User: A tryptophan lies in a largely helical site on my target, a glycosyltransferase family 2 protein from Pseudomonas viridiflava, and I have a nanobody designed against that site.

Target sequence: RIEYLHPERPLVSIIITTHDQLAALERCVDSLLSNTSYLNYEVLIVDKASETPEAQAWFAAMGQLGTQKLRIFTLSETGSVATAQNMAAREARGDYLVMLSPHSIIH

Starting binder: QVQLQESGGGLVQPGGSLRLSCAASGDISSILSIGWYRQSPGKQRELVATILPGGRKFHVYSVKGRFTISRENAKNAWYLQMNSLKPEDTGVYYCHAVTYSGRSSWGQGTQVTVSS

The two are predicted to dock like this:
């Protein structure tokens, strides 16, 4: 007999990669954290070397929030979306991964 | 250097309300972001709400609709209005500031206890 142990609420890692798309990113993150009824998730945001001062300040502030719910990774160089997604996937703690565009809005 | 002082904590019954205040002093112009955090007994400090750079308010899901972060620029003060309080909201609440350099400043904390 094989017995399975399943988490009742599996952890979902939501991965967002972005470069300087701050207005879209802010709306996306706000909608996600405000409207998602599923509670067992983490958000990993990969900053692909954003250049604008506003984006850089935002990532600095968000990186200092000190929550496991929202984790920031900053790359020193702009790279492919796939490379950024793969780096975030290696850091993810979730049982499942979701790749989300910074232009997405959760209702 | 930014100094933060919290006030407004206390003992309240479930369903009750409290308003926390955070007074900032020192190099106020260096503040990029202000937020409220809480630490329950035996747990790590966790974000509750913050005002992001650019002014957008953000509240974590567990307090959405019950807690509201706000700012009063004339007084260099930030508030957390807490309504419909639950026993799981019990903890020490901290005000936290992030500056342009990425440094953070913490207040000393104010105790909130929600109990019958």
């Amino acid at each position: 007999r094989i017995e399975y142990l399943h988490p009742e609420r599996p952890l979902v890692s939501i991965i967002i990669t972005t470069h300087d798309q701050l207005a879209a990113l802010e709306r996306c993150v706000d909608s996600l954290l405000s409207n998602t009824s599923y509670l067992n998730y983490e958000v990993l945001i990969v900053d692909k070397a954003s250049e604008t001062p506003e984006a850089q300040a935002w990532f600095a502030a968000m990186g200092q929030l000190g929550t496991q719910k929202l984790r920031i990774f900053t790359l020193s160089e702009t790279g492919s979306v796939a490379t950024a997604q793969n780096m975030a996937a290696r850091e993810a703690r979730g049982d499942y991964l979701v790749m989300l565009s910074p232009h997405s809005i959760i209702h | 250097q930014v100094q933060l002082q919290e006030s407004g904590g206390g003992l309240v019954q479930p369903g009750g309300s409290l308003r926390l205040s955070c007074a900032a002093s020192g190099d106020i112009s260096s503040i990029l972001s202000i937020g409220w955090y809480r630490q329950s007994p035996g747990k790590q400090r966790e974000l509750v709400a913050t005002i992001l750079p650019g002014g957008r308010k953000f509240h974590v899901y567990s307090v959405k609709g019950r807690f509201t972060i706000s700012r009063e620029n004339a007084k260099n003060a930030w508030y957390l209005q807490m309504n419909s309080l639950k026993p799981e909201d019990t903890g020490v609440y901290y005000c936290h500031a992030v500056t342009y350099s990425g440094r953070s400043s913490w207040g000393q904390g104010t105790q909130v206890t929600v109990s019958s």

How does the binder sit there?

Expert: All structures and binding effects here come from computation, with no experiments behind them. Numbering runs sequentially along each chain, without an antibody scheme. The tryptophan is target W58, in a helical stretch with A61, M62, Q64 and L65. The binder's CDR loops and some framework residues cover this stretch and reach another helix at target D30 and L33. The starting binder is our baseline, and any variant that improves on it takes its place.

User: Binder L52, in CDR2, rests against target M62. Could L52Y weaken the interaction?

Expert: Yes, it is predicted to weaken it. The variant has no reliable binding pose. A tyrosine ring may be too bulky for the space beside the methionine.

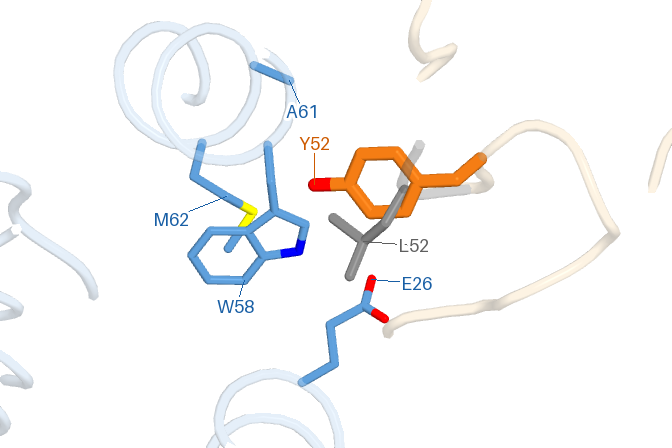
L52Y laid onto the baseline pose near target W58 and M62, with the old side chain gray, the new one orange and target residues blue. Throughout, dashed lines are the polar contacts of just the one model drawn; the text follows the consensus of the predictions, so the two can differ.

User: Is binding preserved if the same leucine becomes glutamate, L52E?

Expert: No, predicted binding is reduced, and the placement is again uncertain. A carboxylate is probably a poor substitute for a nonpolar contact with target M62.

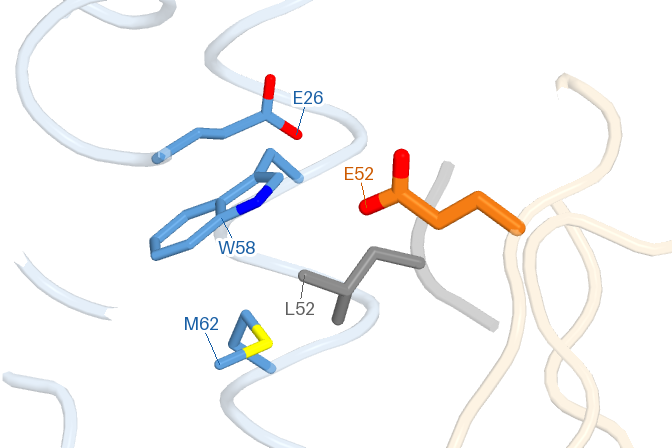
L52E laid onto the baseline pose near target E26, W58 and M62.

User: Evaluate L52S together with S33A. Binder S33, in CDR1, only grazes target A61.

Expert: Predicted affinity decreases, and no dependable pose emerges. Shortening L52 could remove its packing on target M62, but the two substitutions cannot be judged separately.

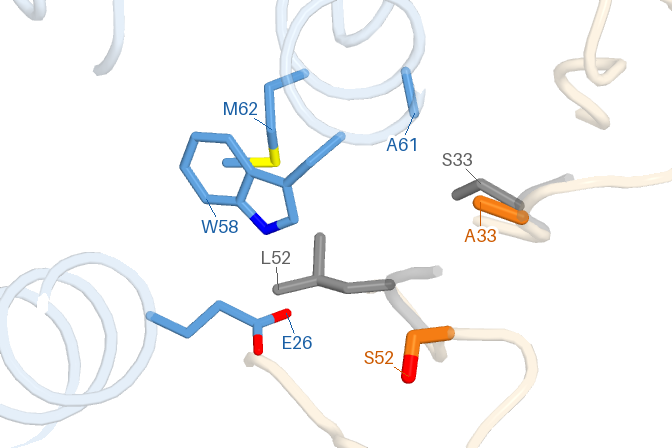
L52S and S33A laid onto the baseline pose near target W58, A61 and M62.

User: Could S33E alone, at that light contact with target A61, weaken the interaction?

Expert: Yes, it likely does in the prediction, which cannot place the binder with confidence. Target A61 offers only a methyl group, so a long, charged neighbor may fit poorly.

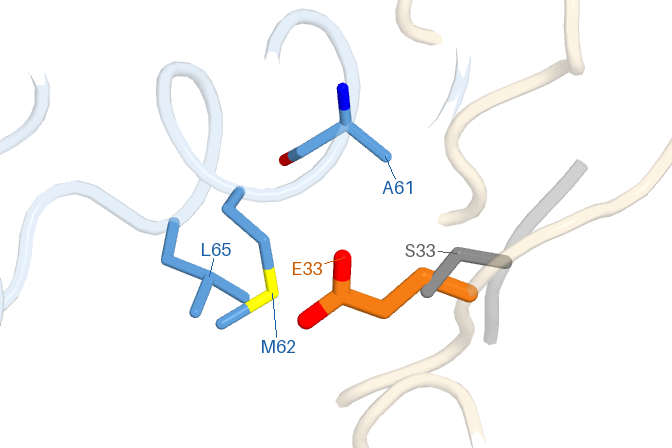
S33E near target A61, M62 and L65.

User: Is binding preserved with S33R plus S104R? Binder S104, in CDR3, just brushes target Q64.

Expert: No, computed binding is reduced and the pose is unresolved. Two small serines become long, positive side chains, and either could crowd the interface.

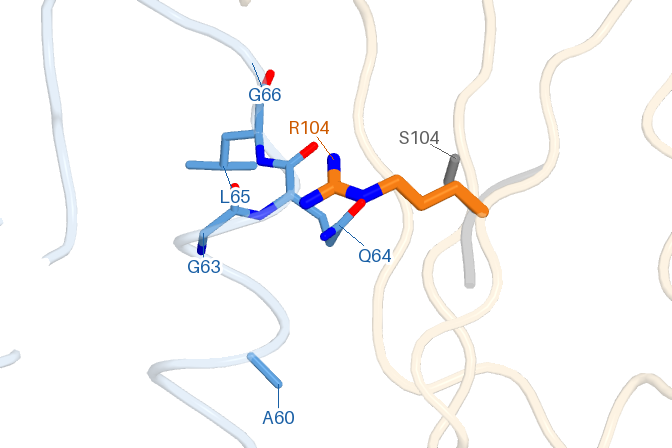
S104R laid onto the baseline pose near target Q64, L65 and G66.

User: Evaluate H96Q with V98R. In CDR3, binder H96 lies against target Q64, and V98 against A61 and Q64.

Expert: Affinity is expected to decrease, with no trustworthy pose. Arginine may suit the alanine contact badly, though losing the histidine ring could matter as well.

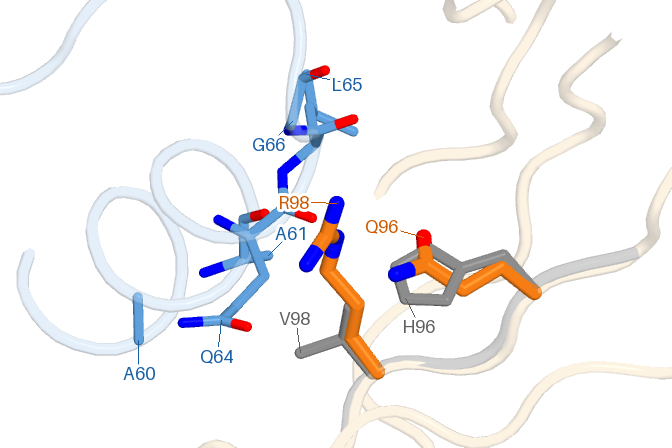
V98R and H96Q laid onto the baseline pose near target A61, Q64 and L65.

User: Could V98F alone, at that contact with target A61 and Q64, weaken the interaction?

Expert: Unlikely; it is predicted to strengthen it. Binder F98 keeps both contacts and reaches target A60, although binder P53 loses touch with target W58. The small alanines probably leave a shallow surface that a ring covers better than valine does. V98F joins the baseline.

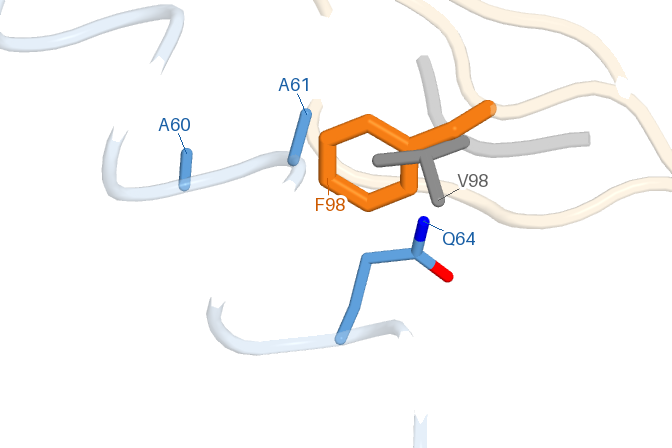
V98F beside target A60, A61 and Q64.

User: Is binding preserved with S33D and R56L? Binder S33 still grazes target A61, while R56, in CDR2, forms a salt bridge with target D30.

Expert: No, predicted binding is greatly reduced, and no convincing pose remains. Leucine cannot form the salt bridge, and aspartate brings a charge near target A61. Either or both could be responsible.

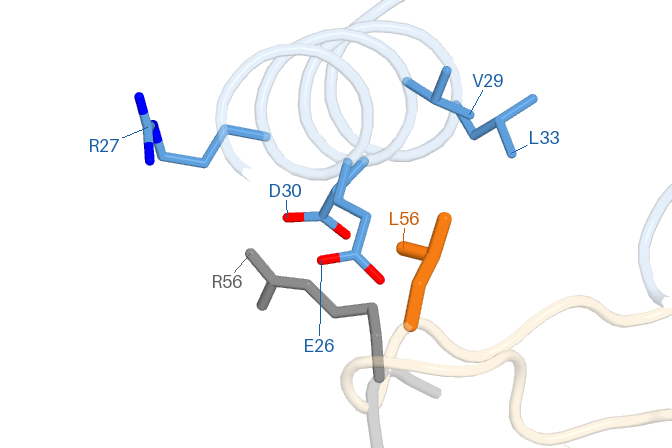
R56L near target E26, D30 and L33.

User: Evaluate L52I, at the contact with target M62.

Expert: There is no discernible effect on predicted affinity. Binder I52 keeps target M62 and also touches W58. Unlike tyrosine or glutamate, isoleucine matches leucine in size and nonpolar character, which may be why it is tolerated here. The added contact brings no clear gain, so the baseline keeps L52.

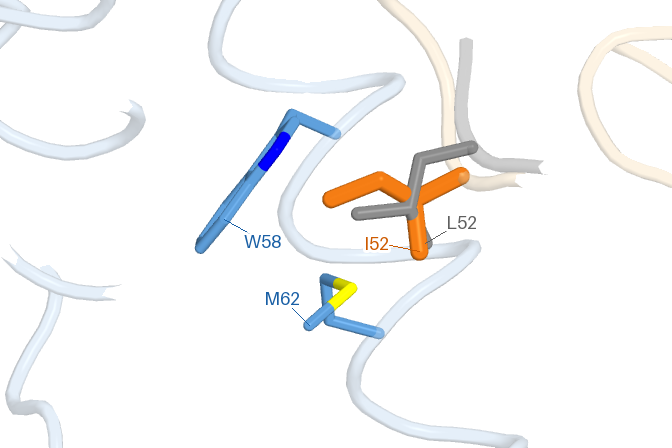
L52I beside target W58 and M62.

User: With F98 now in the binder, could S33E, next to target A61, weaken the interaction?

Expert: Yes, the predicted weakening is large, and the pose is unreliable. Glutamate fares poorly on both baselines, which suggests a local mismatch of size or charge.

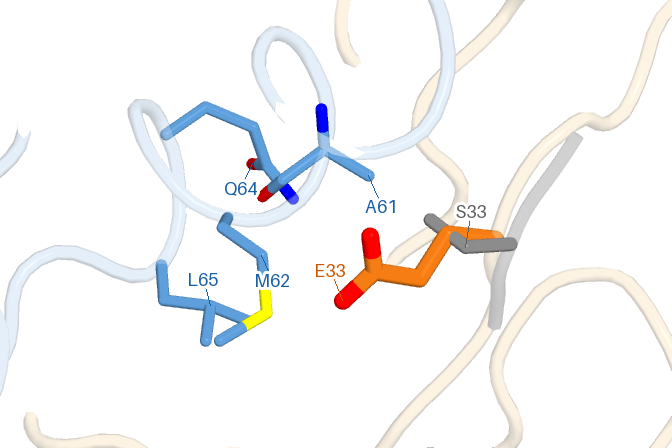
S33E laid onto the baseline pose near target A61, M62 and L65.

User: Binder F98 covers target A60, A61 and Q64. Is binding preserved in the F98W variant?

Expert: No, modelled binding falls sharply, without a settled pose. The patch seems to have a size limit: phenylalanine improves on valine, but tryptophan's double ring may not fit.

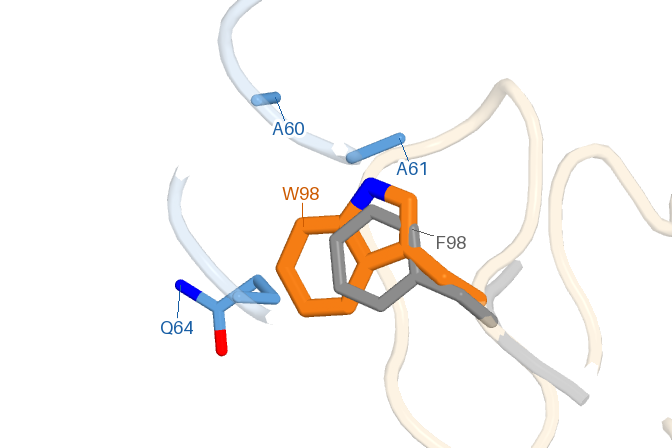
F98W near target A60, A61 and Q64.

User: Evaluate P53R. This CDR2 proline sits against target A61.

Expert: Predicted affinity decreases greatly, and the binder's position becomes uncertain. Proline supplies a compact nonpolar surface and restrains the loop backbone, and arginine probably sacrifices both.

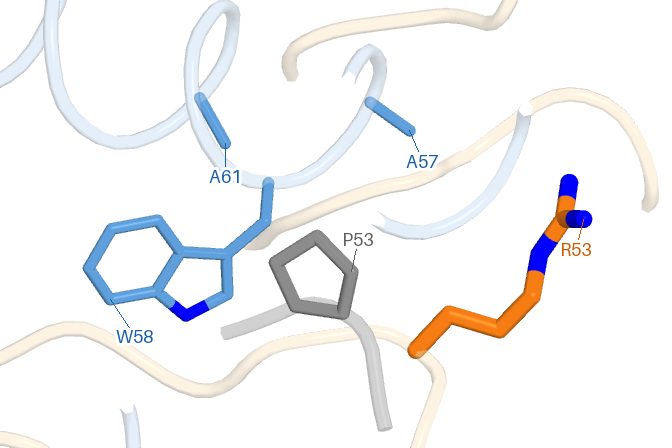
P53R laid onto the baseline pose near target A57, W58 and A61.

User: Binder F58, in CDR2, leans on target L33. Could F58H weaken the interaction?

Expert: Yes, it is predicted to weaken it greatly, leaving no credible pose. Histidine keeps a ring, but a smaller, more polar one that is presumably a poorer partner for leucine.

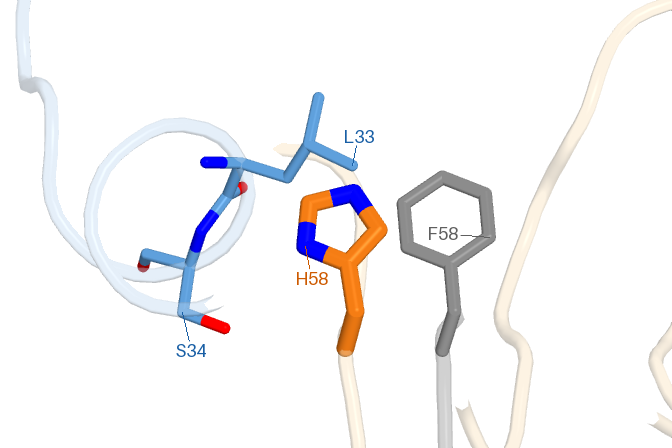
F58H near target L33 and S34.

User: Binder G54, also in CDR2, has no consistent target contact. Is binding preserved with G54F?

Expert: Preserved and greatly improved, according to the prediction. Binder F54 nestles against target E26, D30, W58 and M62, and the pose shifts. Binder P53 trades target A61 for W58 and M62, while binder L52 gains target L65 and binder framework residue L47 loses it. The ring likely fills space between the helices that glycine leaves empty, with tryptophan and methionine as nonpolar partners. G54F joins V98F in the baseline.

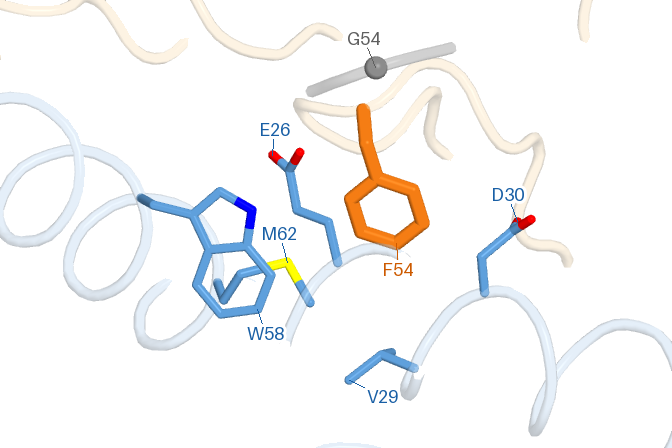
G54F among target E26, V29, D30, W58 and M62, with the old binder laid onto the new pose.

User: Evaluate S33V with L52I. Binder S33 skims target A61, and L52 now touches target M62 and L65.

Expert: Expected affinity decreases greatly, and the pose cannot be pinned down. L52I alone is neutral on the earlier baseline, so the cause could be the valine, the pairing, or a poorer fit for isoleucine in the shifted pose. This variant cannot distinguish them.

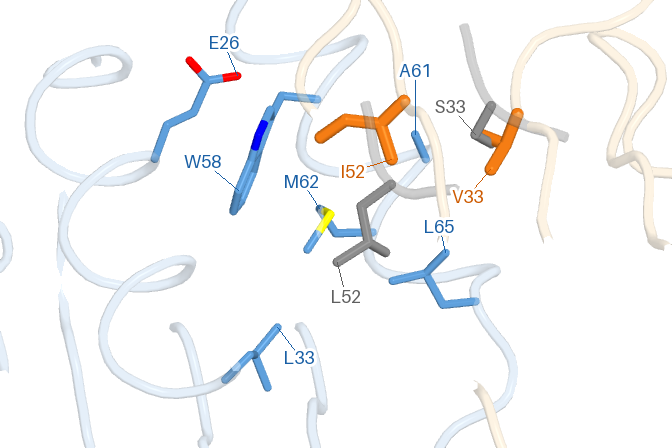
L52I and S33V near target W58, A61, M62 and L65.

User: Binder K57, in CDR2, makes no lasting contact with the target. Could K57N weaken the interaction?

Expert: Yes, a large weakening is predicted. Binder N57 only grazes target D30, and the pose shifts. Binder F54 loses target D30, binder P53 loses target M62, and binder R56 loses target L33. In exchange, those same F54 and P53 residues pick up target E54 and A61 respectively, and binder L47 regains target L65. The lysine may help position the loop, though its own contacts do not explain the result.

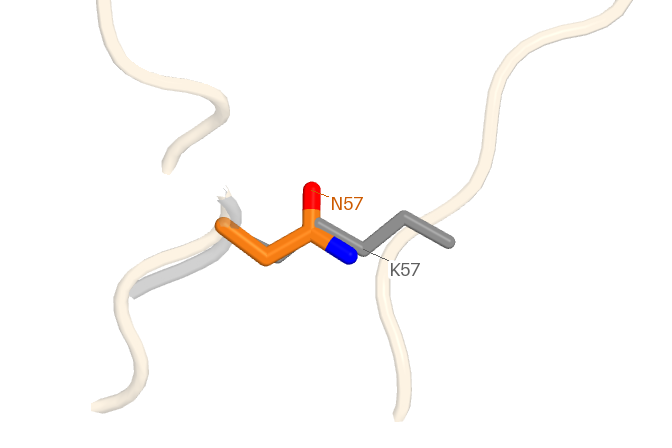
K57N, with the old binder laid onto the new pose and no target residue close enough to draw.

User: Is binding preserved with S29K and S33V? In CDR1, binder S29 has no regular target contact, and S33 still skims target A61.

Expert: Preserved and improved in the prediction, so both enter the baseline. Binder V33 now sits properly against target A61, while binder K29 has no persistent contact. Target L65 regains binder L47 and loses binder L52. A small nonpolar side chain plausibly suits the alanine, but neither substitution is tested alone, so neither can take the credit. Valine is evidently acceptable in this setting, which suggests that the loss with S33V and L52I depends on the accompanying residues.

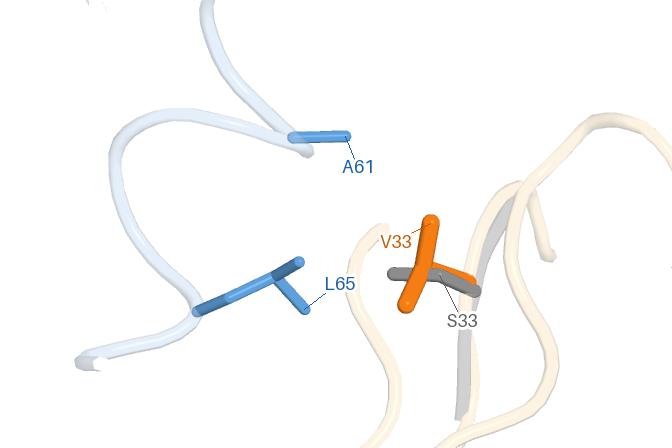
S33V beside target A61 and L65.

User: Which design comes out best overall?

Expert: This last variant, carrying S29K, S33V, G54F and V98F. It has a confidently modelled interface and is predicted to bind far better than the starting binder.

Final binder: QVQLQESGGGLVQPGGSLRLSCAASGDIKSILVIGWYRQSPGKQRELVATILPFGRKFHVYSVKGRFTISRENAKNAWYLQMNSLKPEDTGVYYCHAFTYSGRSSWGQGTQVTVSS

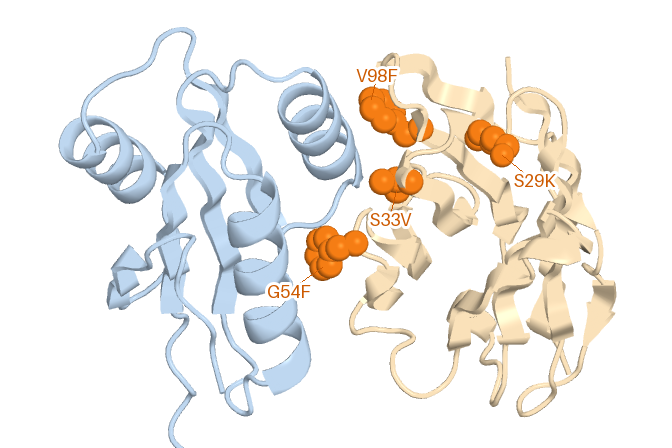
The whole final complex, with the target pale blue, the binder pale orange and the side chains that differ from the start as orange spheres.

User: What does this target want from a binder?

Expert: The predictions favor nonpolar side chains of well-matched size along its helices. Phenylalanine at binder position 54 gives the largest gain from a single substitution, and in the final design lies against target E26, V29, D30 and W58. Phenylalanine at binder position 98 covers target A60, A61 and Q64. Around these rings, compact side chains are favored: binder L52 on target M62, binder P53 on target W58 and M62, and binder L32 and V33 on target A61.

Binder R56 keeps its salt bridge to target D30, and binder Y37 hydrogen-bonds to the backbone of target L65, whose side chain is surrounded by binder Y37, L47 and T50. None of these is tested alone. The predictions also favor retaining binder K57 and F58, the latter ending up against target T67 and K69.

They disfavor glutamate at binder positions 33 and 52, arginine at 53, oversized rings such as tyrosine at 52 or tryptophan at 98, histidine at 58 and asparagine at 57. They also caution against assuming that a neutral substitution such as L52I stays harmless once its neighbors change.